Side-chain replacements in a minibinder against a halobacterial hydrolase

The target was a hydrolase from Halobacteria, possibly a single domain of it, with this sequence: MSVDYDSLAFERLGHASVRIETDDGTVVYVDPWSDVLEGEPGDGDVVFVTHDDFDHYDPDAIEAVAGKDATVAVYEDVDTADLTFDVVDLPYEGEVTVDGIDVRTVPAYNDPGGDHVDDDGEPFHADGEVIGLILDLEGTTVYVPSDTDFLPHHEGIRADVFVPPIGGHFTMDRHEAADFARSVEPELVLPVHYDTFDPIETDPEAFASDVEDAGIRVELF

The binder began as: GARERRKERRKILREIIKALKEFFGVPTRTAWNIGYFYQANPKAFEELKKLFLEWRRRYGRRR

This is the structural model for those sequences.
């Protein structure tokens, strides 16, 4: 299902994979994943990858969505030796321009003092392993925080569209994500990264109600 | 260090998930649940990793 905001059209391919199309026909993918992708669309002008977990970094999916002259922009910590593309490196925290798209990268990780830890007590996503993306597309800012908890350095971040994980277990649950949404103060929230597998099953309607009570539009797409 | 071990674990797990689906015919949602179980259980993952690397050495690319 496609959701329009401003000059942008958003499509959730599934899980955390998102396609964004602009009015001028630029097509952006974030974290494409073969298992939720239909066919080989080959229409992507820019492909972004936030980290190297199996559900976010998928060379076959990148190849399937990338158009002839696509730019593939990947967090620099990801080992991309298995890609056939030249890769534009994205920094852990900074600002870069990718094919005329202004990108701000934001550190993303689980709270080291929190509950999102493996059996050894290590965070599922350690500091340095994941980035969030703030993309400026035709004057609209789109924030994909990726696999992170809501952390003190997120305070003060604003964006027009916010695309948070809500599934819990490995990432923010729906309650923490609602708090993050209220902090970002977006016009539109598009939740991702839930119900794909058993540990991240959640109640997306309850998430939507929680956020809508603050006057923020939510679309379950 | 620990960071390099975490990166290796994620890389091998990605290969395992692909093999489960493409070579062993495991249904997709089952393969995802297996993947996330081992992501949460790194000690259990070490035994799976040994078996997979031995399988890959013997059979992985040929089929």
């Amino acid at each position: 299902m496609s959701v329009d905001y401003d000059s942008l059209a958003f499509e959730r391919l599934g899980h955390a994979s998102v396609r964004i199309e602009t009015d001028d026909g630029t097509v952006v993918y974030v974290d494409p994943w073969s298992d939720v992708l239909e066919g080989e669309p080959g229409d992507g002008d820019v492909v972004f990858v936030t980290h190297d977990d199996f559900d976010h970094y998928d060379p076959d999916a990148i190849e399937a969505v990338a158009g002839k002259d696509a730019t593939v922009a990947v967090y620099e910590d990801v080992d991309t030796a298995d890609l056939t593309f030249d890769v534009v490196d994205l920094p852990y925290e900074g600002e870069v321009t990718v094919d005329g798209i202004d990108v701000r990268t934001v550190p993303a990780y689980n709270d080291p003092g929190g509950d999102h830890v493996d059996d050894d007590g290590e965070p599922f996503h350690a500091d340095g392993e994941v980035i969030g993306l703030i993309l400026d597309l035709e004057g609209t800012t789109v924030y994909v925080p990726s696999d992170t908890d809501f952390l003190p350095h997120h305070e003060g971040i604003r964006a027009d569209v916010f695309v948070p994980p809500i599934g819990g277990h490995f990432t923010m649950d729906r309650h923490e994500a609602a708090d993050f949404a209220r902090s970002v103060e977006p016009e539109l929230v598009l939740p991702v990264h839930y119900d794909t597998f058993d540990p991240i099953e959640t109640d997306p309607e309850a998430f939507a109600s929680d956020v809508e009570d603050a006057g923020i539009r939510v679309e379950l797409f | 260090g620990a960071r390099e071990r975490r990166k290796e674990r994620r890389k091998i797990l990605r290969e395992i998930i692909k093999a489960l689906k493409e070579f062993f015919g495991v249904p997709t949602r089952t393969a995802w649940n297996i993947g996330y179980f081992y992501q949460a259980n790194p000690k259990a993952f070490e035994e799976l990793k040994k078996l997979f690397l031995e399988w890959r050495r013997r059979y992985g690319r040929r089929r």

All structures and binding effects described here came from prediction, and none from measurement.

In the first round, Trp32Met was predicted to be tolerated, leaving the starting design as the reference for comparison. The tryptophan, in the binder's second helix, had rested against target Trp33, Asp35 and Thr196 and hydrogen-bonded to Asp35. Methionine gave up that bond but still lay against Trp33 and Asp35, and reached target Phe197. Packing therefore seemed to matter more here than the hydrogen bond.

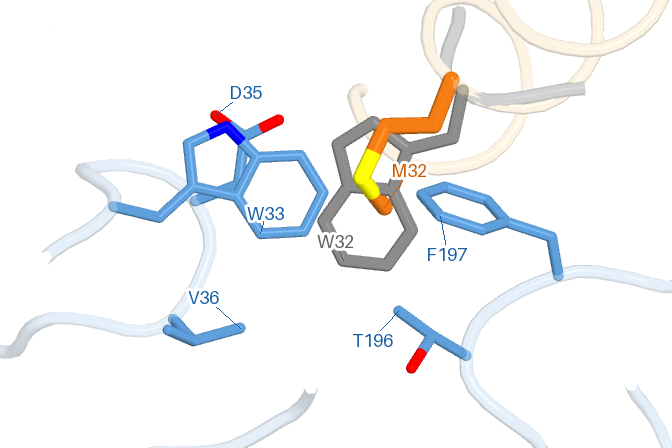
Binder Trp32Met beside target Trp33, Asp35, Thr196 and Phe197, with the old side chain gray, the new one orange and target residues blue. The close-ups each come from a single predicted structure, whose polar contacts are dashed; the text follows the consensus of the predictions, so the two can differ.

Arg3Lys/Tyr36Lys gave a better predicted binder and became the reference. In the first helix, Lys3 kept the arginine's salt bridge to target Asp77. In the second, Lys36 lay against target Phe54, Phe170 and Phe197 as tyrosine had, but turned a hydrogen bond with target Asp55 into a salt bridge. Lysine plausibly suited this site because its hydrocarbon stem can line aromatic rings while its charged tip meets an acid, though this round did not separate the two replacements.

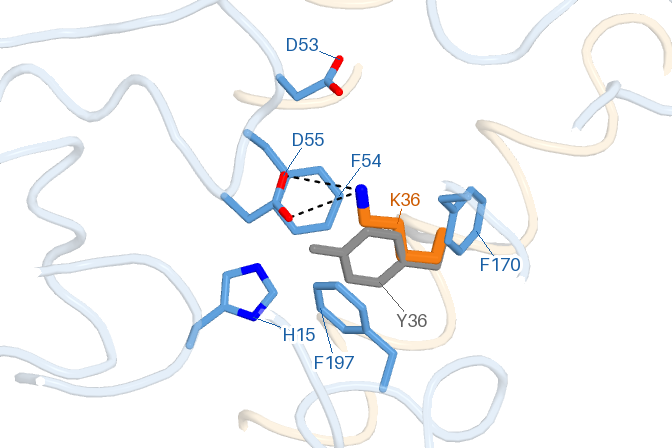
Binder Tyr36Lys among target Phe54, Asp55, Phe170 and Phe197.

With Ile17Val/Asn41His, predicted affinity rose, and both replacements were carried forward. Valine in the first helix preserved isoleucine's contact with target Phe54. In the loop after the second helix, Asn41 had only grazed target Asp119, whereas histidine settled against it and formed a hydrogen bond. That was the more visible change, but either replacement could have supplied the gain.

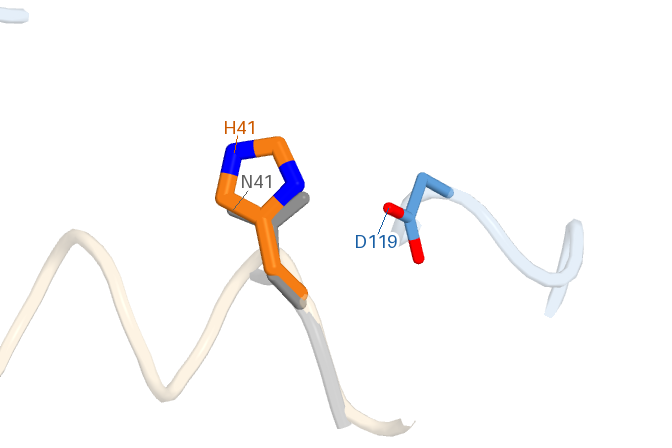
Binder Asn41His next to target Asp119.

Lys3Gly/Lys36His was predicted to be severely damaging and was dropped. Glycine had no side chain with which to bridge to target Asp77. His36 stayed among the target's phenylalanines but lost the salt bridge to Asp55, as might be expected of a shorter, mostly neutral residue. Binder Arg6 also let go of the target backbone, and new salt bridges along the first helix apparently did not compensate.

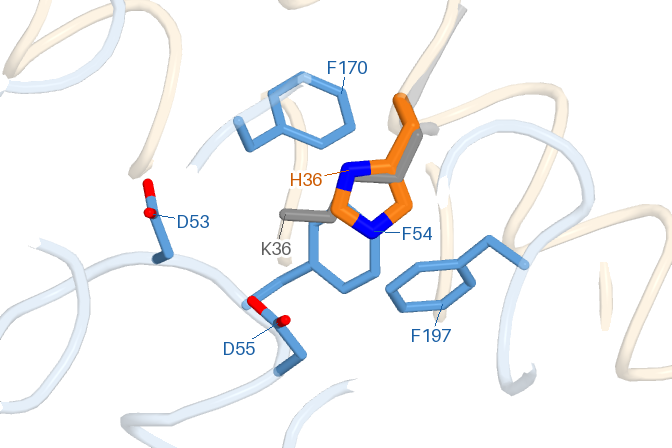
Binder Lys36His with target Phe54, Asp55, Phe170 and Phe197.

The next round made Lys36Tyr alone, and the modelled interaction got much weaker. Tyrosine retained the aromatic neighbours but offered target Asp55 a neutral hydrogen bond in place of a salt bridge, while binder Asn33 lost contacts with target Asp198. This reversal isolated the value of Lys36, which stayed, and suggested that packing alone did not satisfy this site.

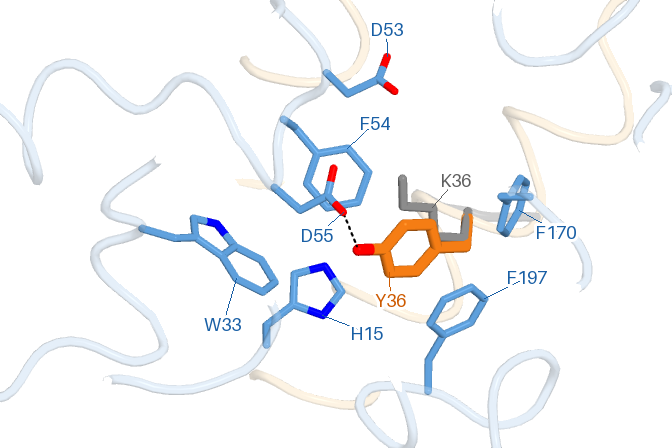
Binder Lys36Tyr surrounded by target Phe54, Asp55, Phe170 and Phe197.

Arg29Asp/His41Asn left predicted affinity about level, so the reference stood. Arg29, in the second helix, had formed salt bridges with target Asp198 and Glu201 and hydrogen bonds to the backbone of Asp195 and Thr196. Aspartate made no lasting contact, and Asn41 lost the hydrogen bond to target Asp119. The contacts did not explain why so much could be surrendered so cheaply.

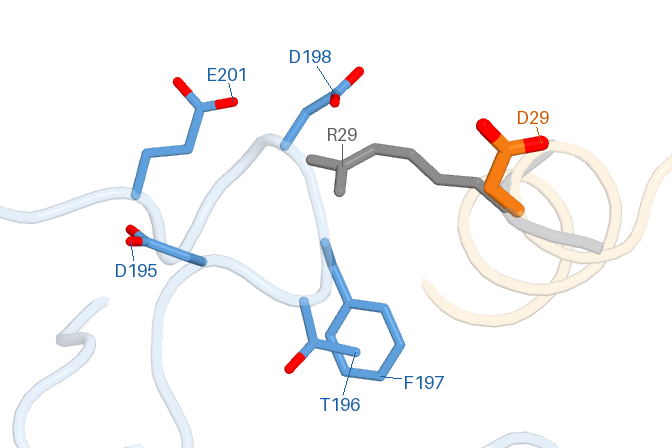
Binder Arg29Asp near target Asp195, Thr196, Asp198 and Glu201.

Thr28Pro was superior by the score and joined the reference. Threonine had leaned on target Asp35, which proline hardly reached, but binder Trp32 gained contact with target Phe54. Proline restricts the backbone and often fits well at the start of a helix, so it may have helped by positioning the second helix.

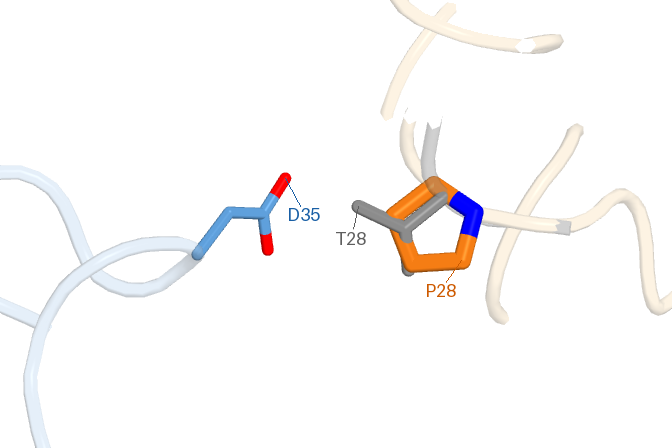
Binder Thr28Pro beside target Asp35.

Arg29Lys/Lys36Arg made a poorer predicted binder and was set aside. Lys29 merely brushed the target, losing arginine's salt bridges and backbone hydrogen bonds. Arg36 kept the aromatic contacts and the bridge to target Asp55, but binder Asn33 lost contacts with target Asp198. Since removing Arg29 had been tolerated in an earlier pair, the bulkier head of Arg36 was a reasonable, unproven suspect.

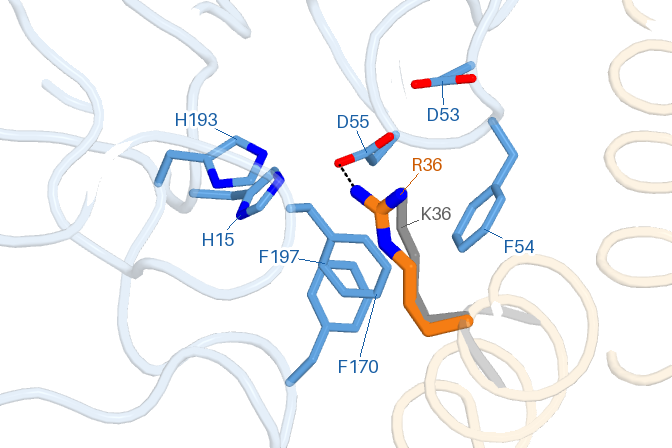
Binder Lys36Arg among target Phe54, Asp55, Phe170 and Phe197.

After Arg6Tyr, predicted affinity fell sharply, and the arginine was retained. From the first helix, it had formed a salt bridge with target Glu129 and hydrogen bonds to the backbone of target Pro123 and Phe124. Tyrosine simply lay against Glu129. The site appeared to need arginine's combination of positive charge and several hydrogen-bond donors.

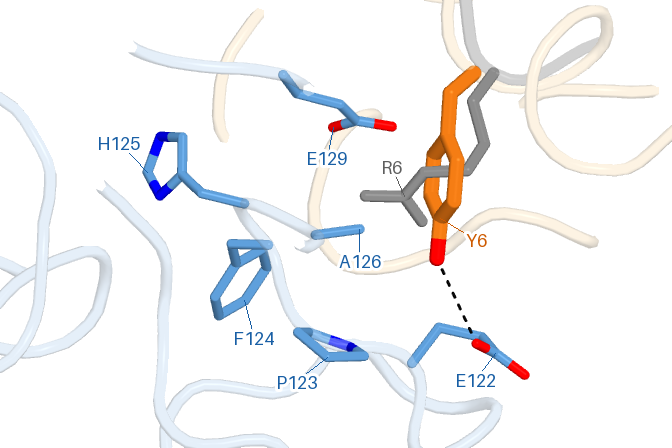
Binder Arg6Tyr facing target Pro123, Phe124 and Glu129.

Pro42Leu was inferior by the score and was not kept. At the start of the third helix, proline had nestled against target Asp118 and Asp120. Leucine held on to Asp120 and gained a backbone hydrogen bond to target Asp119, but lost Asp118, and binder His41 no longer packed against Asp119. The rigid ring probably helped shape this corner of the binder to the target loop.

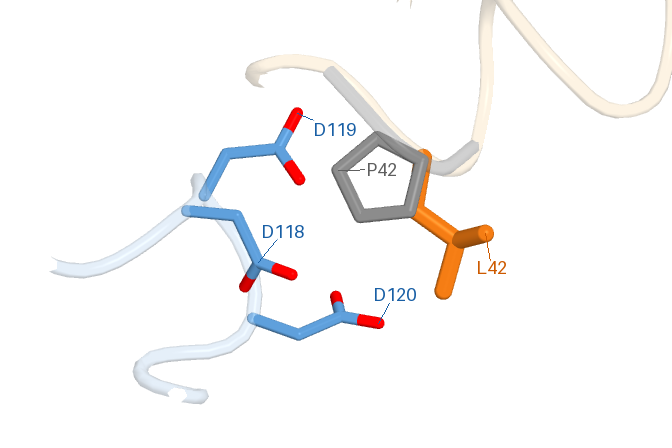
Binder Pro42Leu alongside target Asp118, Asp119 and Asp120.

With Arg6Ile/Trp32Lys, the modelled interaction became far weaker, and the reference was unchanged. Ile6 lost the target backbone bonds and the bridge to target Glu129. Lys32 gained a salt bridge with target Asp35 and kept most of tryptophan's neighbours, though not Phe54. Given the result with Tyr6, losing Arg6 could have accounted for the drop, leaving the effect of Lys32 uncertain.

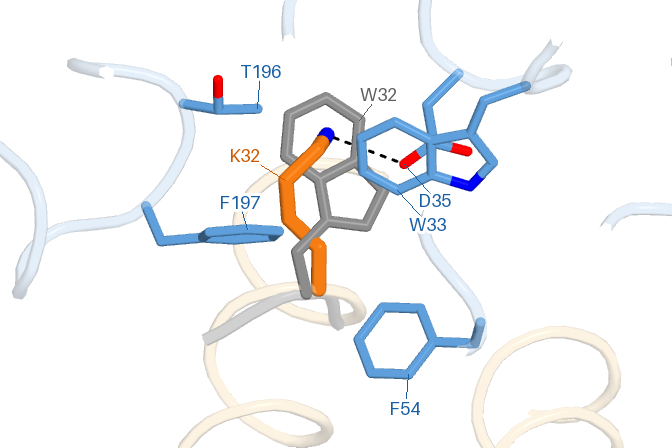
Binder Trp32Lys with target Trp33, Asp35, Phe54, Thr196 and Phe197.

Trp32Phe/Lys36Arg was predicted to be damaging and went no further. Phenylalanine still lay among the target's aromatic residues but lost contact with its Asp35. Arg36 again bridged to target Asp55, and again binder Asn33 lost its hold on target Asp198. That recurrence hinted that arginine supplied the charge at position 36 while disturbing the fit one helical turn away.

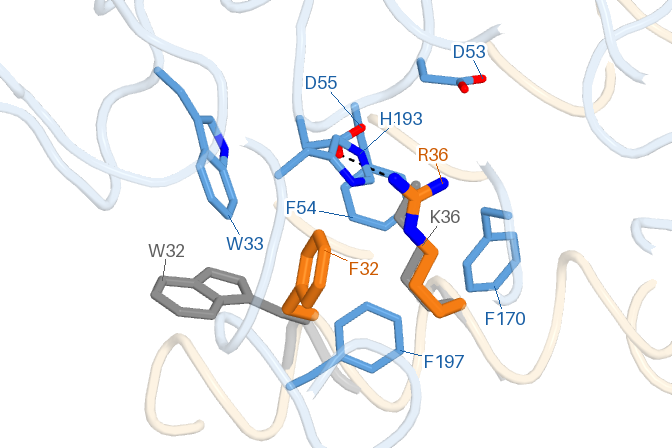
Binder Trp32Phe/Lys36Arg amid target Trp33, Phe54, Asp55, Phe170 and Phe197.

For Trp32Tyr/His41Asn, predicted affinity fell, and neither replacement was adopted. Tyrosine preserved the hydrogen bond to target Asp35 but no longer reached Phe54 or Thr196, while Asn41 scarcely met target Asp119. The smaller ring may have covered the patch less well, although the pairing, and methionine's tolerance in the starting design, limited that inference.

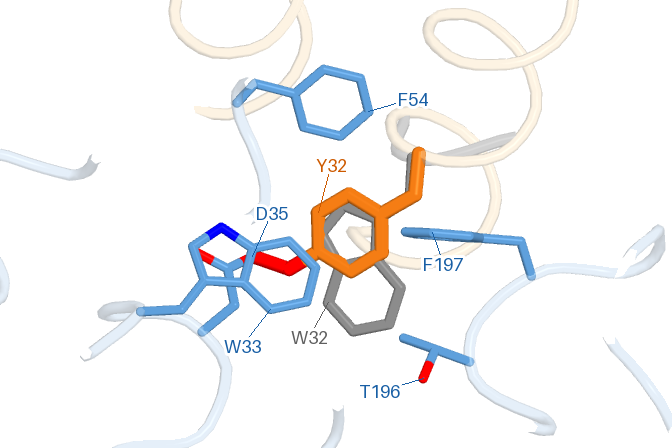
Binder Trp32Tyr near target Trp33, Asp35, Phe54, Thr196 and Phe197.

Lys3Thr/Lys43Leu produced a poorer predicted binder, so both lysines stayed. Thr3 lost the salt bridge to target Asp77, and binder Trp32 slipped off target Phe54. Position 43, in the third helix, only skimmed target Asp120 with either residue, making the lost charge at position 3 the likelier cause.

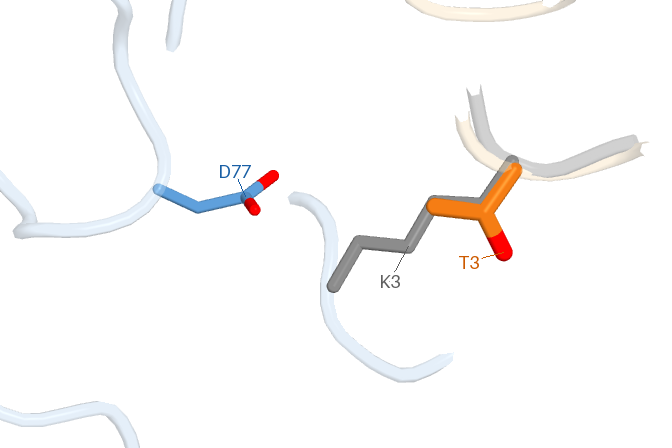
Binder Lys3Thr opposite target Asp77.

Asn33Arg/Ala40Tyr was far inferior by the score and was discarded. In the reference's second helix, Asn33 hydrogen-bonded to both the side chain and backbone of target Asp198, while Ala40 sat against target Phe124 and shared a backbone hydrogen bond with target Asp119. The variant could not be placed reliably on the target, so its contacts were unknown. Crowding by either larger residue was one possible explanation.

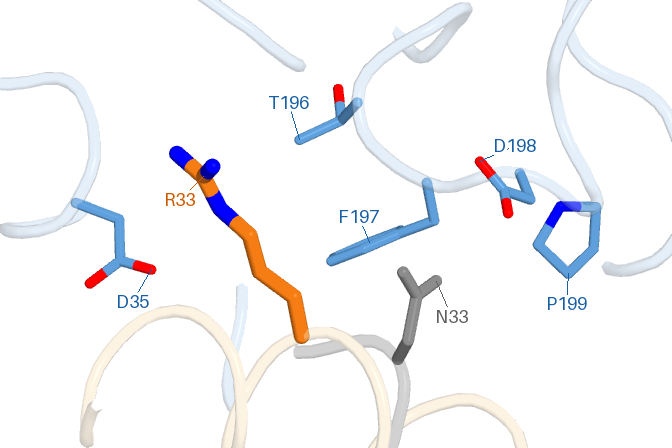
Binder Asn33Arg with target Thr196, Phe197, Asp198 and Pro199.

His41Arg was predicted to be tolerated but did not displace the reference. Arginine made only glancing contact with target Asp119, giving up histidine's packing and hydrogen bond. Those contacts thus seemed dispensable, a caution against crediting histidine alone for the earlier gain from Ile17Val/Asn41His.

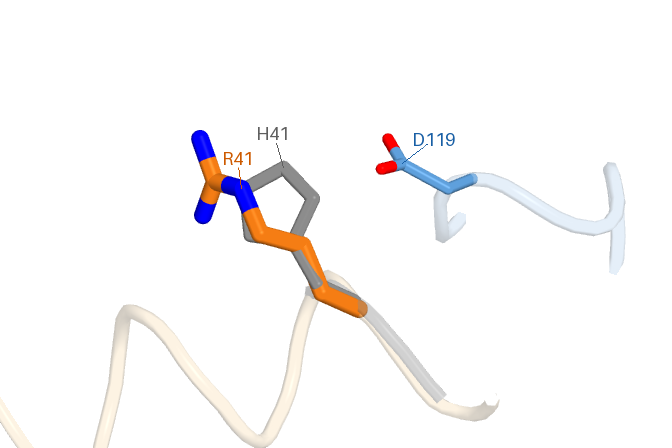
Binder His41Arg beside target Asp119.

The best design overall carried Arg3Lys/Ile17Val/Thr28Pro/Tyr36Lys/Asn41His and was a far better predicted binder than the start. Its sequence was: GAKERRKERRKILREIVKALKEFFGVPPRTAWNIGKFYQAHPKAFEELKKLFLEWRRRYGRRR

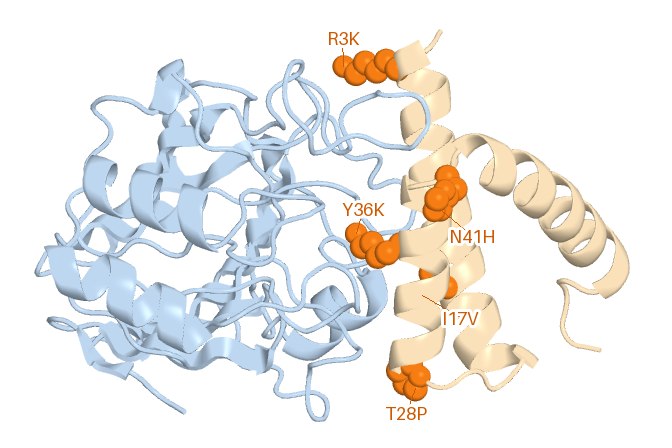
The whole final complex, with the target pale blue, the binder pale orange and side chains that differ from the start as orange spheres.

Against this acidic target, the predictions favored positive side chains of the appropriate shape at particular sites. The clearest were binder Lys36, lying along target Phe54, Phe170 and Phe197 to reach Asp55, and binder Arg6, engaging both target Glu129 and the nearby backbone. With less certainty, they favored a positive residue at binder position 3 for target Asp77, a large hydrophobic residue such as tryptophan at 32, and compact Asn33 and Ala40. Prolines were preferred at binder positions 28 and 42, where helices began.

The predictions argued against tyrosine at binder position 6 or 36 and leucine at 42. Paired replacements also cast doubt on isoleucine at 6, histidine or arginine at 36, and added bulk at 33 and 40 together. Binder position 41, and apparently 29, allowed more freedom despite their contacts in the modelled complex.